Changing a minibinder against a clostridial PTS EIIB domain

The target is a PTS EIIB type-3 domain-containing protein from Clostridia.

Target sequence: MKKIVLLCNGGLSTGILVKKMKASADATSYDCEISAAPVADAEVVGAEADIILLGPQVRFQMEVVKKQVSCPVVSIDPMAYGTMNGEKVLNQARKEMGD

Starting binder: MRITKERRERILERFKKEQPEFYNTMVDILDEVEDLIALDEFLNILEDTFGGYYEEVKRVVLEALQ

Predicted complex (target, then binder):
Amino acid sequence: MKKIVLLCNGGLSTGILVKKMKASADATSYDCEISAAPVADAEVVGAEADIILLGPQVRFQMEVVKKQVSCPVVSIDPMAYGTMNGEKVLNQARKEMGD
Amino acid sequence: MRITKERRERILERFKKEQPEFYNTMVDILDEVEDLIALDEFLNILEDTFGGYYEEVKRVVLEALQ
């Protein structure tokens, strides 16, 4: 089971995106856990994560986050985020994890 | 200013015409926010959502509400 964590400011839009990513995972029977956390929690949640996805609003903190975690850290494609394309974001994460 | 049902419809109609790529996202956001959300709270959600696209999205919203 893969653990995918989105780091963001923790808002309504992140909640919508996570819901759509979970729907895509369920539709394809992909065994994963998807959650969101504030960027301030990166070190703690990153210790358990297989990948960290950065929302576009916190992308500028990528270098700081990478120093705090050992898993891959990638920024979410801004168009995929703005269109709430859960399938595309999930596929981005799976590609980076080698799945 | 508050986002009434009528203002929601004007926003969505304008997005369908001017920024169709973001129309469904706008529907999703408007379905999740509380009724009569204040404009400034709504714009904060849009800034968080749209990032670098926010200024154009904001312009479309404000024009719909004129």
């Amino acid at each position: 089971m893969k653990k995918i964590v989105l780091l963001c400011n923790g808002g309504l839009s992140t909640g919508i995106l996570v819901k759509k990513m979970k729907a895509s995972a369920d539709a394809t029977s992909y065994d994963c856990e998807i959650s969101a956390a504030p960027v301030a929690d990166a070190e703690v949640v990153g210790a358990e994560a297989d990948i960290i996805l950065l929302g576009p609003q916190v992308r500028f903190q990528m270098e700081v986050v990478k120093k705090q975690v050992s898993c891959p850290v990638v920024s979410i494609d801004p168009m995929a985020y703005g269109t709430m394309n859960g399938e595309k974001v999930l596929n981005q994460a799976r590609k980076e994890m080698g799945d | 200013m508050r986002i009434t049902k009528e203002r929601r419809e004007r926003i969505l109609e304008r997005f369908k015409k001017e920024q169709p790529e973001f129309y469904n996202t706008m529907v999703d956001i408007l379905d999740e926010v509380e009724d009569l959300i204040a404009l400034d709270e709504f714009l904060n959600i849009l800034e968080d959502t749209f990032g670098g696209y926010y200024e154009e999205v904001k312009r479309v919203v404000l024009e719909a509400l004129q």

All structures and binding outcomes here are computer predictions, judged by a model's score for the interface, and none is measured.

Mutant 1. Q: Binder residue D48, in helix 3, forms a hydrogen bond with S13 of the target. What does D48E, which keeps the charge and adds a methylene, do to computed binding? A: It stays about level, and the starting design remains the running best. E48 gives up the bond to S13, but rests against target Q57 and makes a backbone hydrogen bond with it. One polar contact seems to stand in for another.

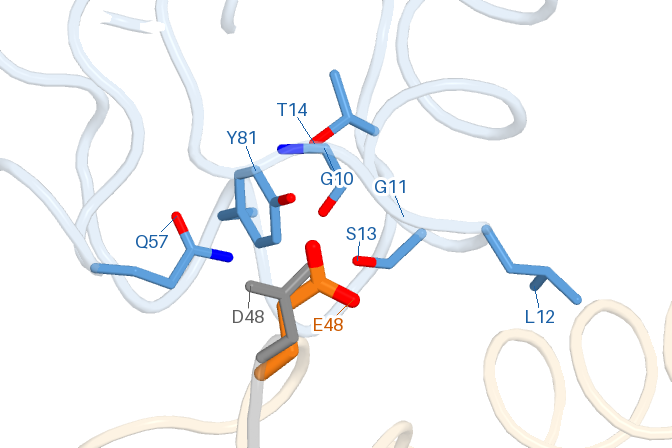
D48E is shown near target S13, Q57 and Y81, with the old side chain gray, the new one orange and the target's residues blue. Dashes in these pictures mark polar contacts in a single prediction; only those that persist from model to model count as bonds in the text.

Mutant 2. Q: In helix 2 of the binder, F22 lies against target M79, G82 and T83. How does F22Y fare? A: It is far inferior by the score and is dropped. The model cannot place this mutant on the target with confidence, so there are no new contacts to read. Tyrosine adds only a hydroxyl, which suggests that the ring sits in a snug, largely nonpolar spot with no room or partner for a polar tip.

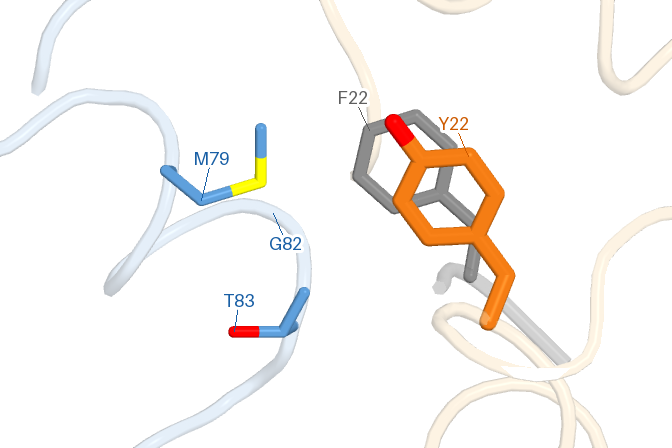
F22Y is shown with target M79, G82 and T83.

Mutant 3. Q: D35 sits in a binder loop and has no lasting contact with the target. What follows from D35E? A: Computed binding goes up, and this mutant becomes the running best. E35 also stays clear of the target, but elsewhere binder I45 now meets target L12. The longer side chain may let the loop and helices settle a little differently, favoring that hydrophobic contact, though any such effect is indirect.

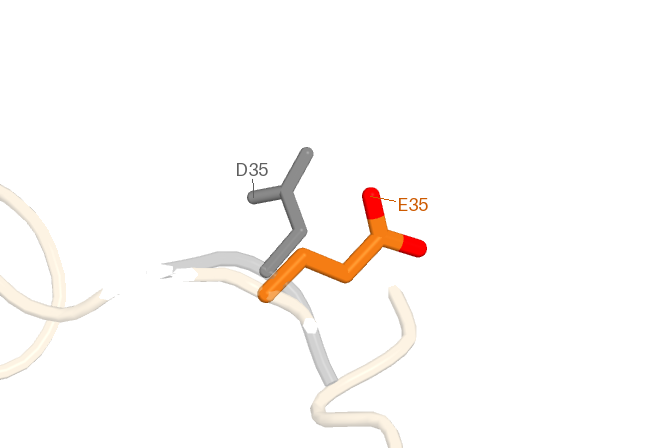
D35E is shown with no target residue near enough to draw.

Mutant 4. Q: F50, in the binder's helix 3, leans on target G82. What happens when F50V puts a small branched side chain there? A: The mutant is inferior by the score, so F50 stays. V50 only grazes G82, and binder T25 loses its packing against that residue too. Glycine has no side chain, so a partner must reach all the way to its backbone. Valine is probably too short to do that or to support the neighboring helix as the ring does.

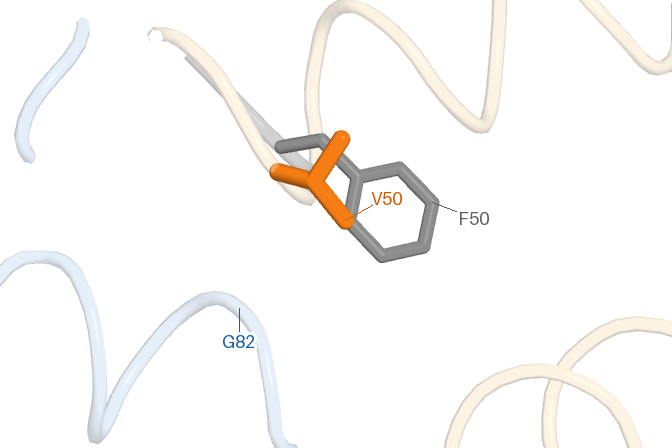
F50V is shown with target G82.

Mutant 5. Q: In the running best, binder D48 sits against target G10. How does the uncharged amide of D48Q compare? A: The two are about equal by the score, and the change is not kept. Q48 makes a backbone hydrogen bond with target Q57, as E48 did. A negative charge does not appear to be needed at this position.

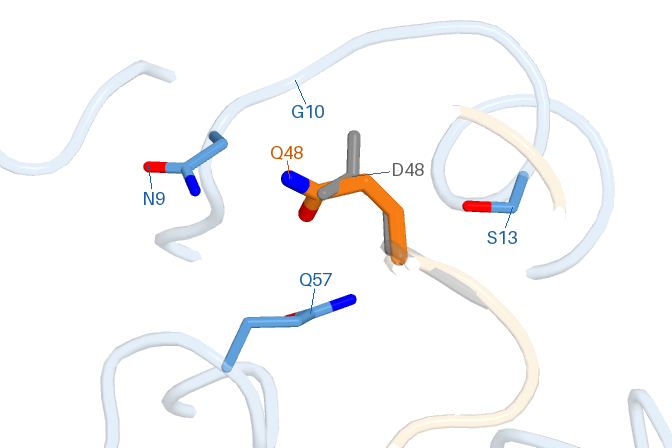
D48Q is shown with target N9, G10, S13 and Q57.

Mutant 6. Q: D28, in helix 2 of the binder, touches target I16 and forms a salt bridge with target K20. What is the effect of lengthening it with D28E? A: Computed binding goes down, and D28 is retained. E28 keeps both interactions, so its own contacts do not explain the drop. However, binder I45 comes away from target L12. Perhaps fitting a longer acid against the same lysine shifts the binder enough to loosen that packing.

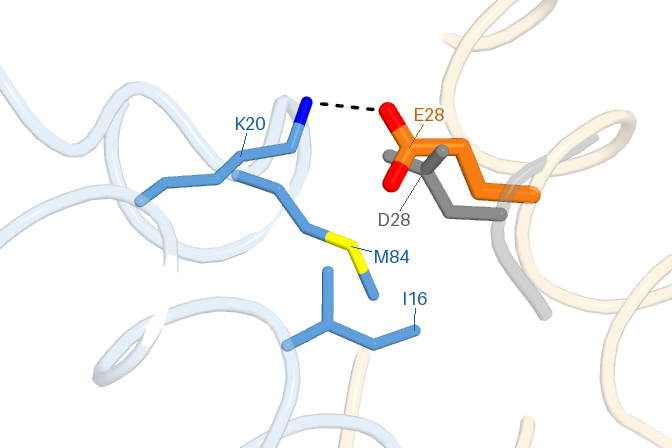
D28E is shown with target I16, K20 and M84.

Mutant 7. Q: Y53, in a binder loop, rests on target P78 and M79. What comes of Y53W? A: This mutant is superior by the score and takes over as the running best, carrying D35E with it. W53 covers the same residues, and its broader ring probably suits the nonpolar surface of proline and methionine. Elsewhere, binder D48 gains hydrogen bonds to target Q57 and Y81, while binder F50 leaves target G82. That F50 contact is evidently dispensable here, so the cost of F50V may have had more to do with supporting the binder's own structure.

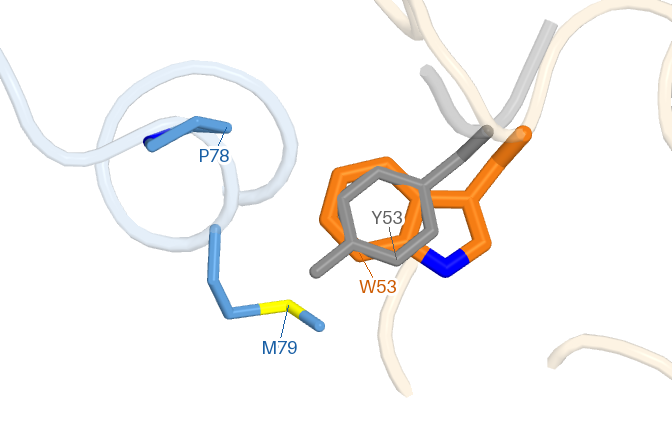
Y53W is shown with target P78 and M79.

Mutant 8. Q: Binder F22 contacts target M79, G82 and T83, while binder D28 meets target I16 and pairs with K20. How do F22A and D28N fare together? A: Computed binding goes down sharply, and neither change is kept. No reliable bound arrangement emerges. Alanine removes the ring and asparagine removes the charge needed for a salt bridge. Either could hurt, and this mutant cannot separate them.

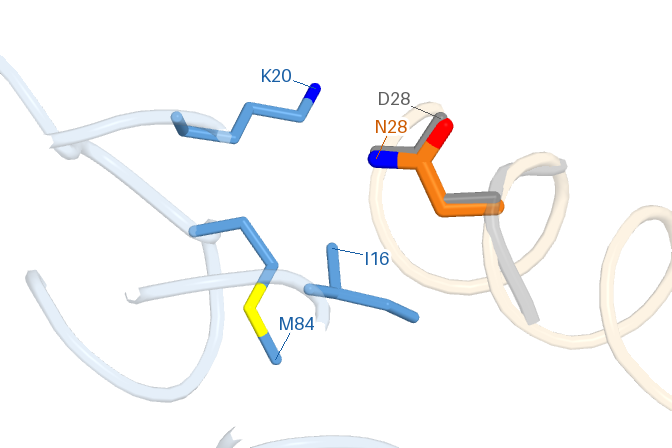
D28N is shown with target I16, K20 and M84, with the mutant laid onto the earlier design's pose.

Mutant 9. Q: G52, just before W53 in the binder's loop, makes no consistent contact with the target. What does G52D do? A: The score hardly moves, and the running best stands. D52 finds no regular partner either. Binder D48 loses its hydrogen bonds to target S13, Q57 and Y81 at no apparent cost, which suggests that they contribute little. The loop also seems able to do without glycine here.

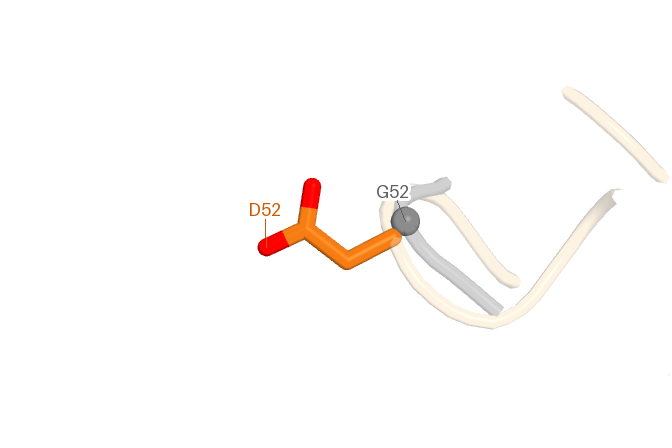
G52D is shown with no target residue close enough to draw.

Mutant 10. Q: F22L and D28M put flexible hydrophobic side chains in place of the binder's ring on target M79, G82 and T83 and its acid beside target I16 and K20. What is the result? A: The pair is far inferior by the score and is set aside. The model is unsure how this mutant would dock. Leucine is nonpolar but lacks a flat aromatic face, and methionine could touch I16 but cannot form a salt bridge with K20. Both are plausible causes, and neither is tested alone.

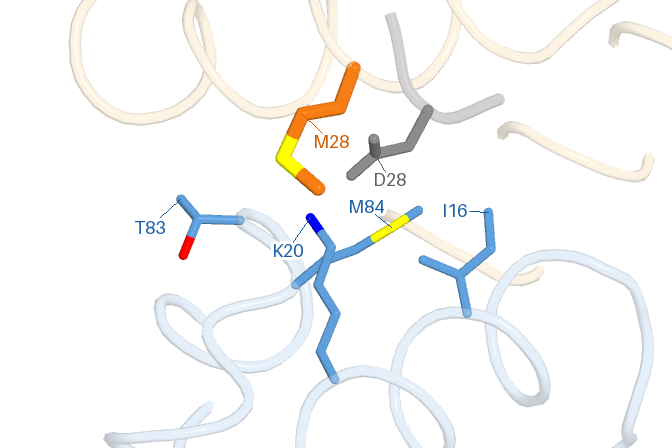
D28M is shown with target I16, K20, T83 and M84.

Mutant 11. Q: The running best now holds E35 and W53, and its F22 still lies on target M79, G82 and T83. How does F22Y fare in this setting? A: Computed binding goes down steeply, as in mutant 2, so F22 remains. Once more there is no trustworthy placement on the target. The same result in two backgrounds strengthens the inference that this site has no place for the hydroxyl.

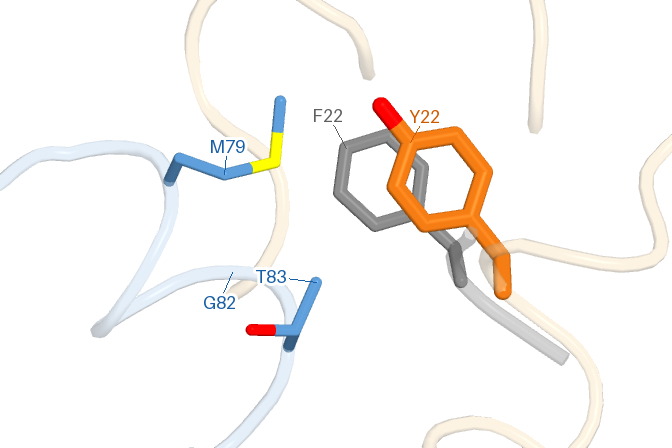
F22Y is shown on the later design with target M79, G82 and T83.

Mutant 12. Q: Neither G51 nor G52 in the binder's loop keeps up a contact with the target. What happens with G51T and G52L together? A: Computed binding goes up, and both changes enter the running best. T51 settles against target P56 and Q57, and L52 joins W53 on target P78, while binder D48 loses its hydrogen bond to target Y81. The new side chains probably cover surface that the glycines left bare, and they may also stiffen the loop. The gain belongs to the pair, since neither change is made alone.

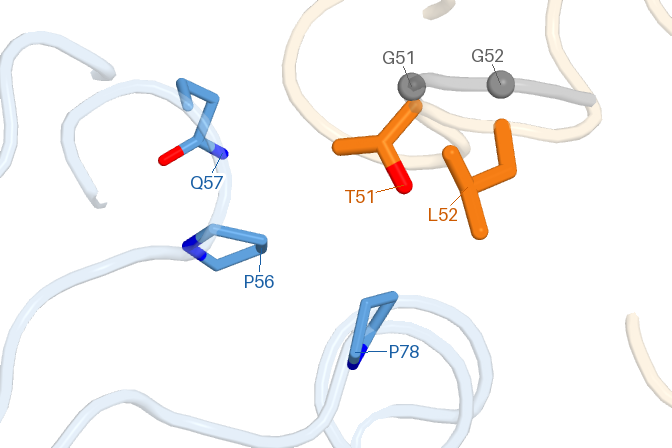
G51T and G52L are shown with target P56, Q57 and P78.

Mutant 13. Q: Binder F22 still sits on target M79, G82 and T83, and binder D28 on target I16 and K20. How does the combination of F22D and D28S compare? A: By the score it is far inferior, and it is not carried forward. The prediction gives no dependable binding geometry. Aspartate would bring a charge to a largely nonpolar patch, and serine would give up the salt bridge. The blame cannot be divided, although only F22 has caused so large a loss when changed alone.

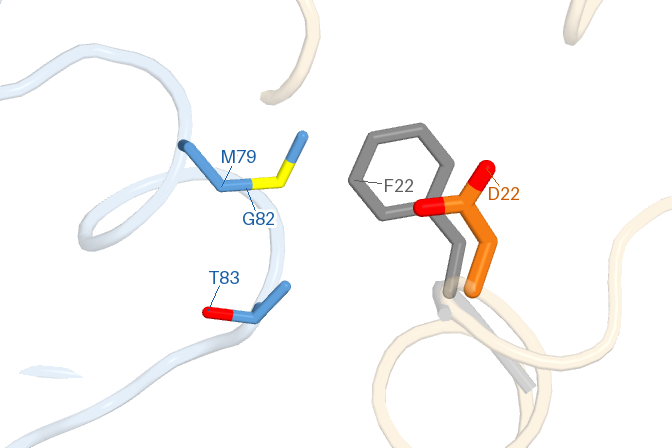
F22D is shown with target M79, G82 and T83, with the mutant laid onto the earlier design's pose.

Mutant 14. Q: With T51 and L52 in place, binder D48 makes a backbone hydrogen bond with target Q57. What does D48E do now? A: Computed binding is essentially unchanged, and D48 stays. E48 keeps the bond with Q57 and adds one to the backbone of target G10. An extra hydrogen bond need not help, probably because a polar group gives up bonds to water in order to make it.

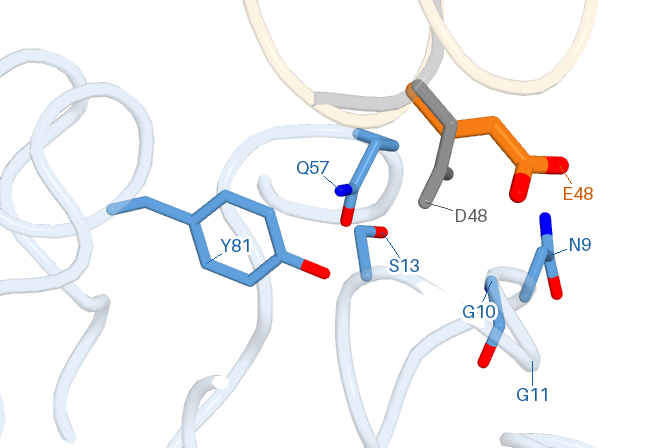
D48E is shown with target G10, S13, Q57 and Y81.

Mutant 15. Q: I45, in the binder's helix 3, packs against target L12. What is the effect of the larger hydrophobic side chain in I45F? A: Computed binding goes down a long way, and the change is discarded. F45 still touches L12, so the contacts alone do not account for the loss. A likely reason is shape: a rigid ring may crowd a space that isoleucine fits, pushing the surrounding helices out of position.

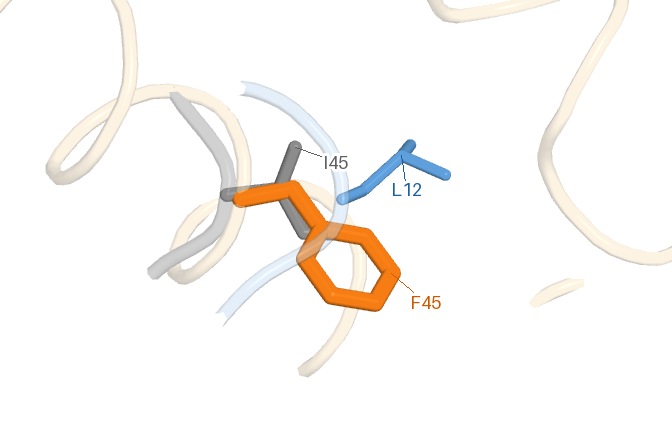
I45F is shown with target L12.

Mutant 16. Q: E21, in helix 2 of the binder, only brushes target T83. What comes of reversing its charge with E21R? A: The mutant is on a par with the running best and does not replace it. R21 lies against target M79, and binder I29 regains a contact with target L12 that it had at the start. These additions bring no clear predicted benefit, and position 21 seems to be at an edge that accepts either charge.

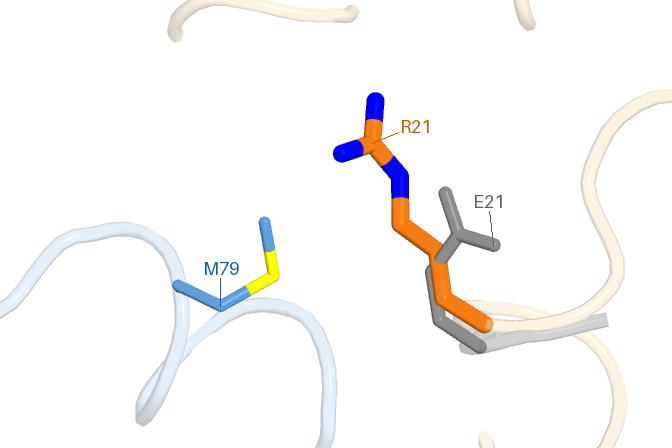
E21R is shown with target M79.

The best design overall is mutant 12, which carries D35E, G51T, G52L and Y53W. It is far superior to the start by the score, and its interface is predicted with confidence.

Final binder: MRITKERRERILERFKKEQPEFYNTMVDILDEVEELIALDEFLNILEDTFTLWYEEVKRVVLEALQ

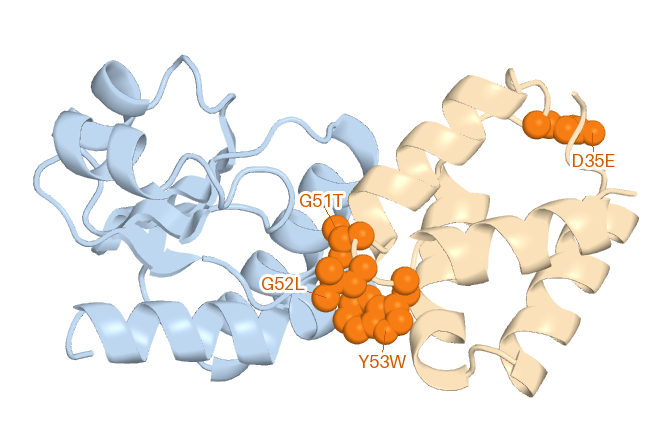
The whole final complex is shown with the target pale blue, the binder pale orange and the side chains that differ from the start as orange spheres.

The predictions favor a binder that covers the target's patch from P78 to M84 with well-fitted, mostly nonpolar groups. Phenylalanine at binder position 22 lies on M79, G82 and T83, while binder T25 bonds to the backbone of G82 and T83 and touches M84. Tryptophan is preferred to tyrosine at position 53, over P78 and M79. Threonine and leucine at 51 and 52, taken together, extend the coverage across target P56, Q57 and P78.

Along the target helix that holds L12 to K20, the favored design has isoleucine at binder position 45 against L12, and T49 against S13. The short acid D28 touches I16 and pairs with K20. Binder E32, which is never varied, lies across L12 and I16 and pairs with K19. Away from the contact surface, glutamate is preferred to aspartate at 35.

The predictions argue against tyrosine at binder position 22, phenylalanine at 45, valine at 50 and glutamate at 28, and against replacing F22 and D28 together. Positions 21 and 48 accept the polar alternatives tried, but gain nothing clear from them. On this target, computed binding appears to depend more on side chains of the right size and shape than on additional hydrogen bonds.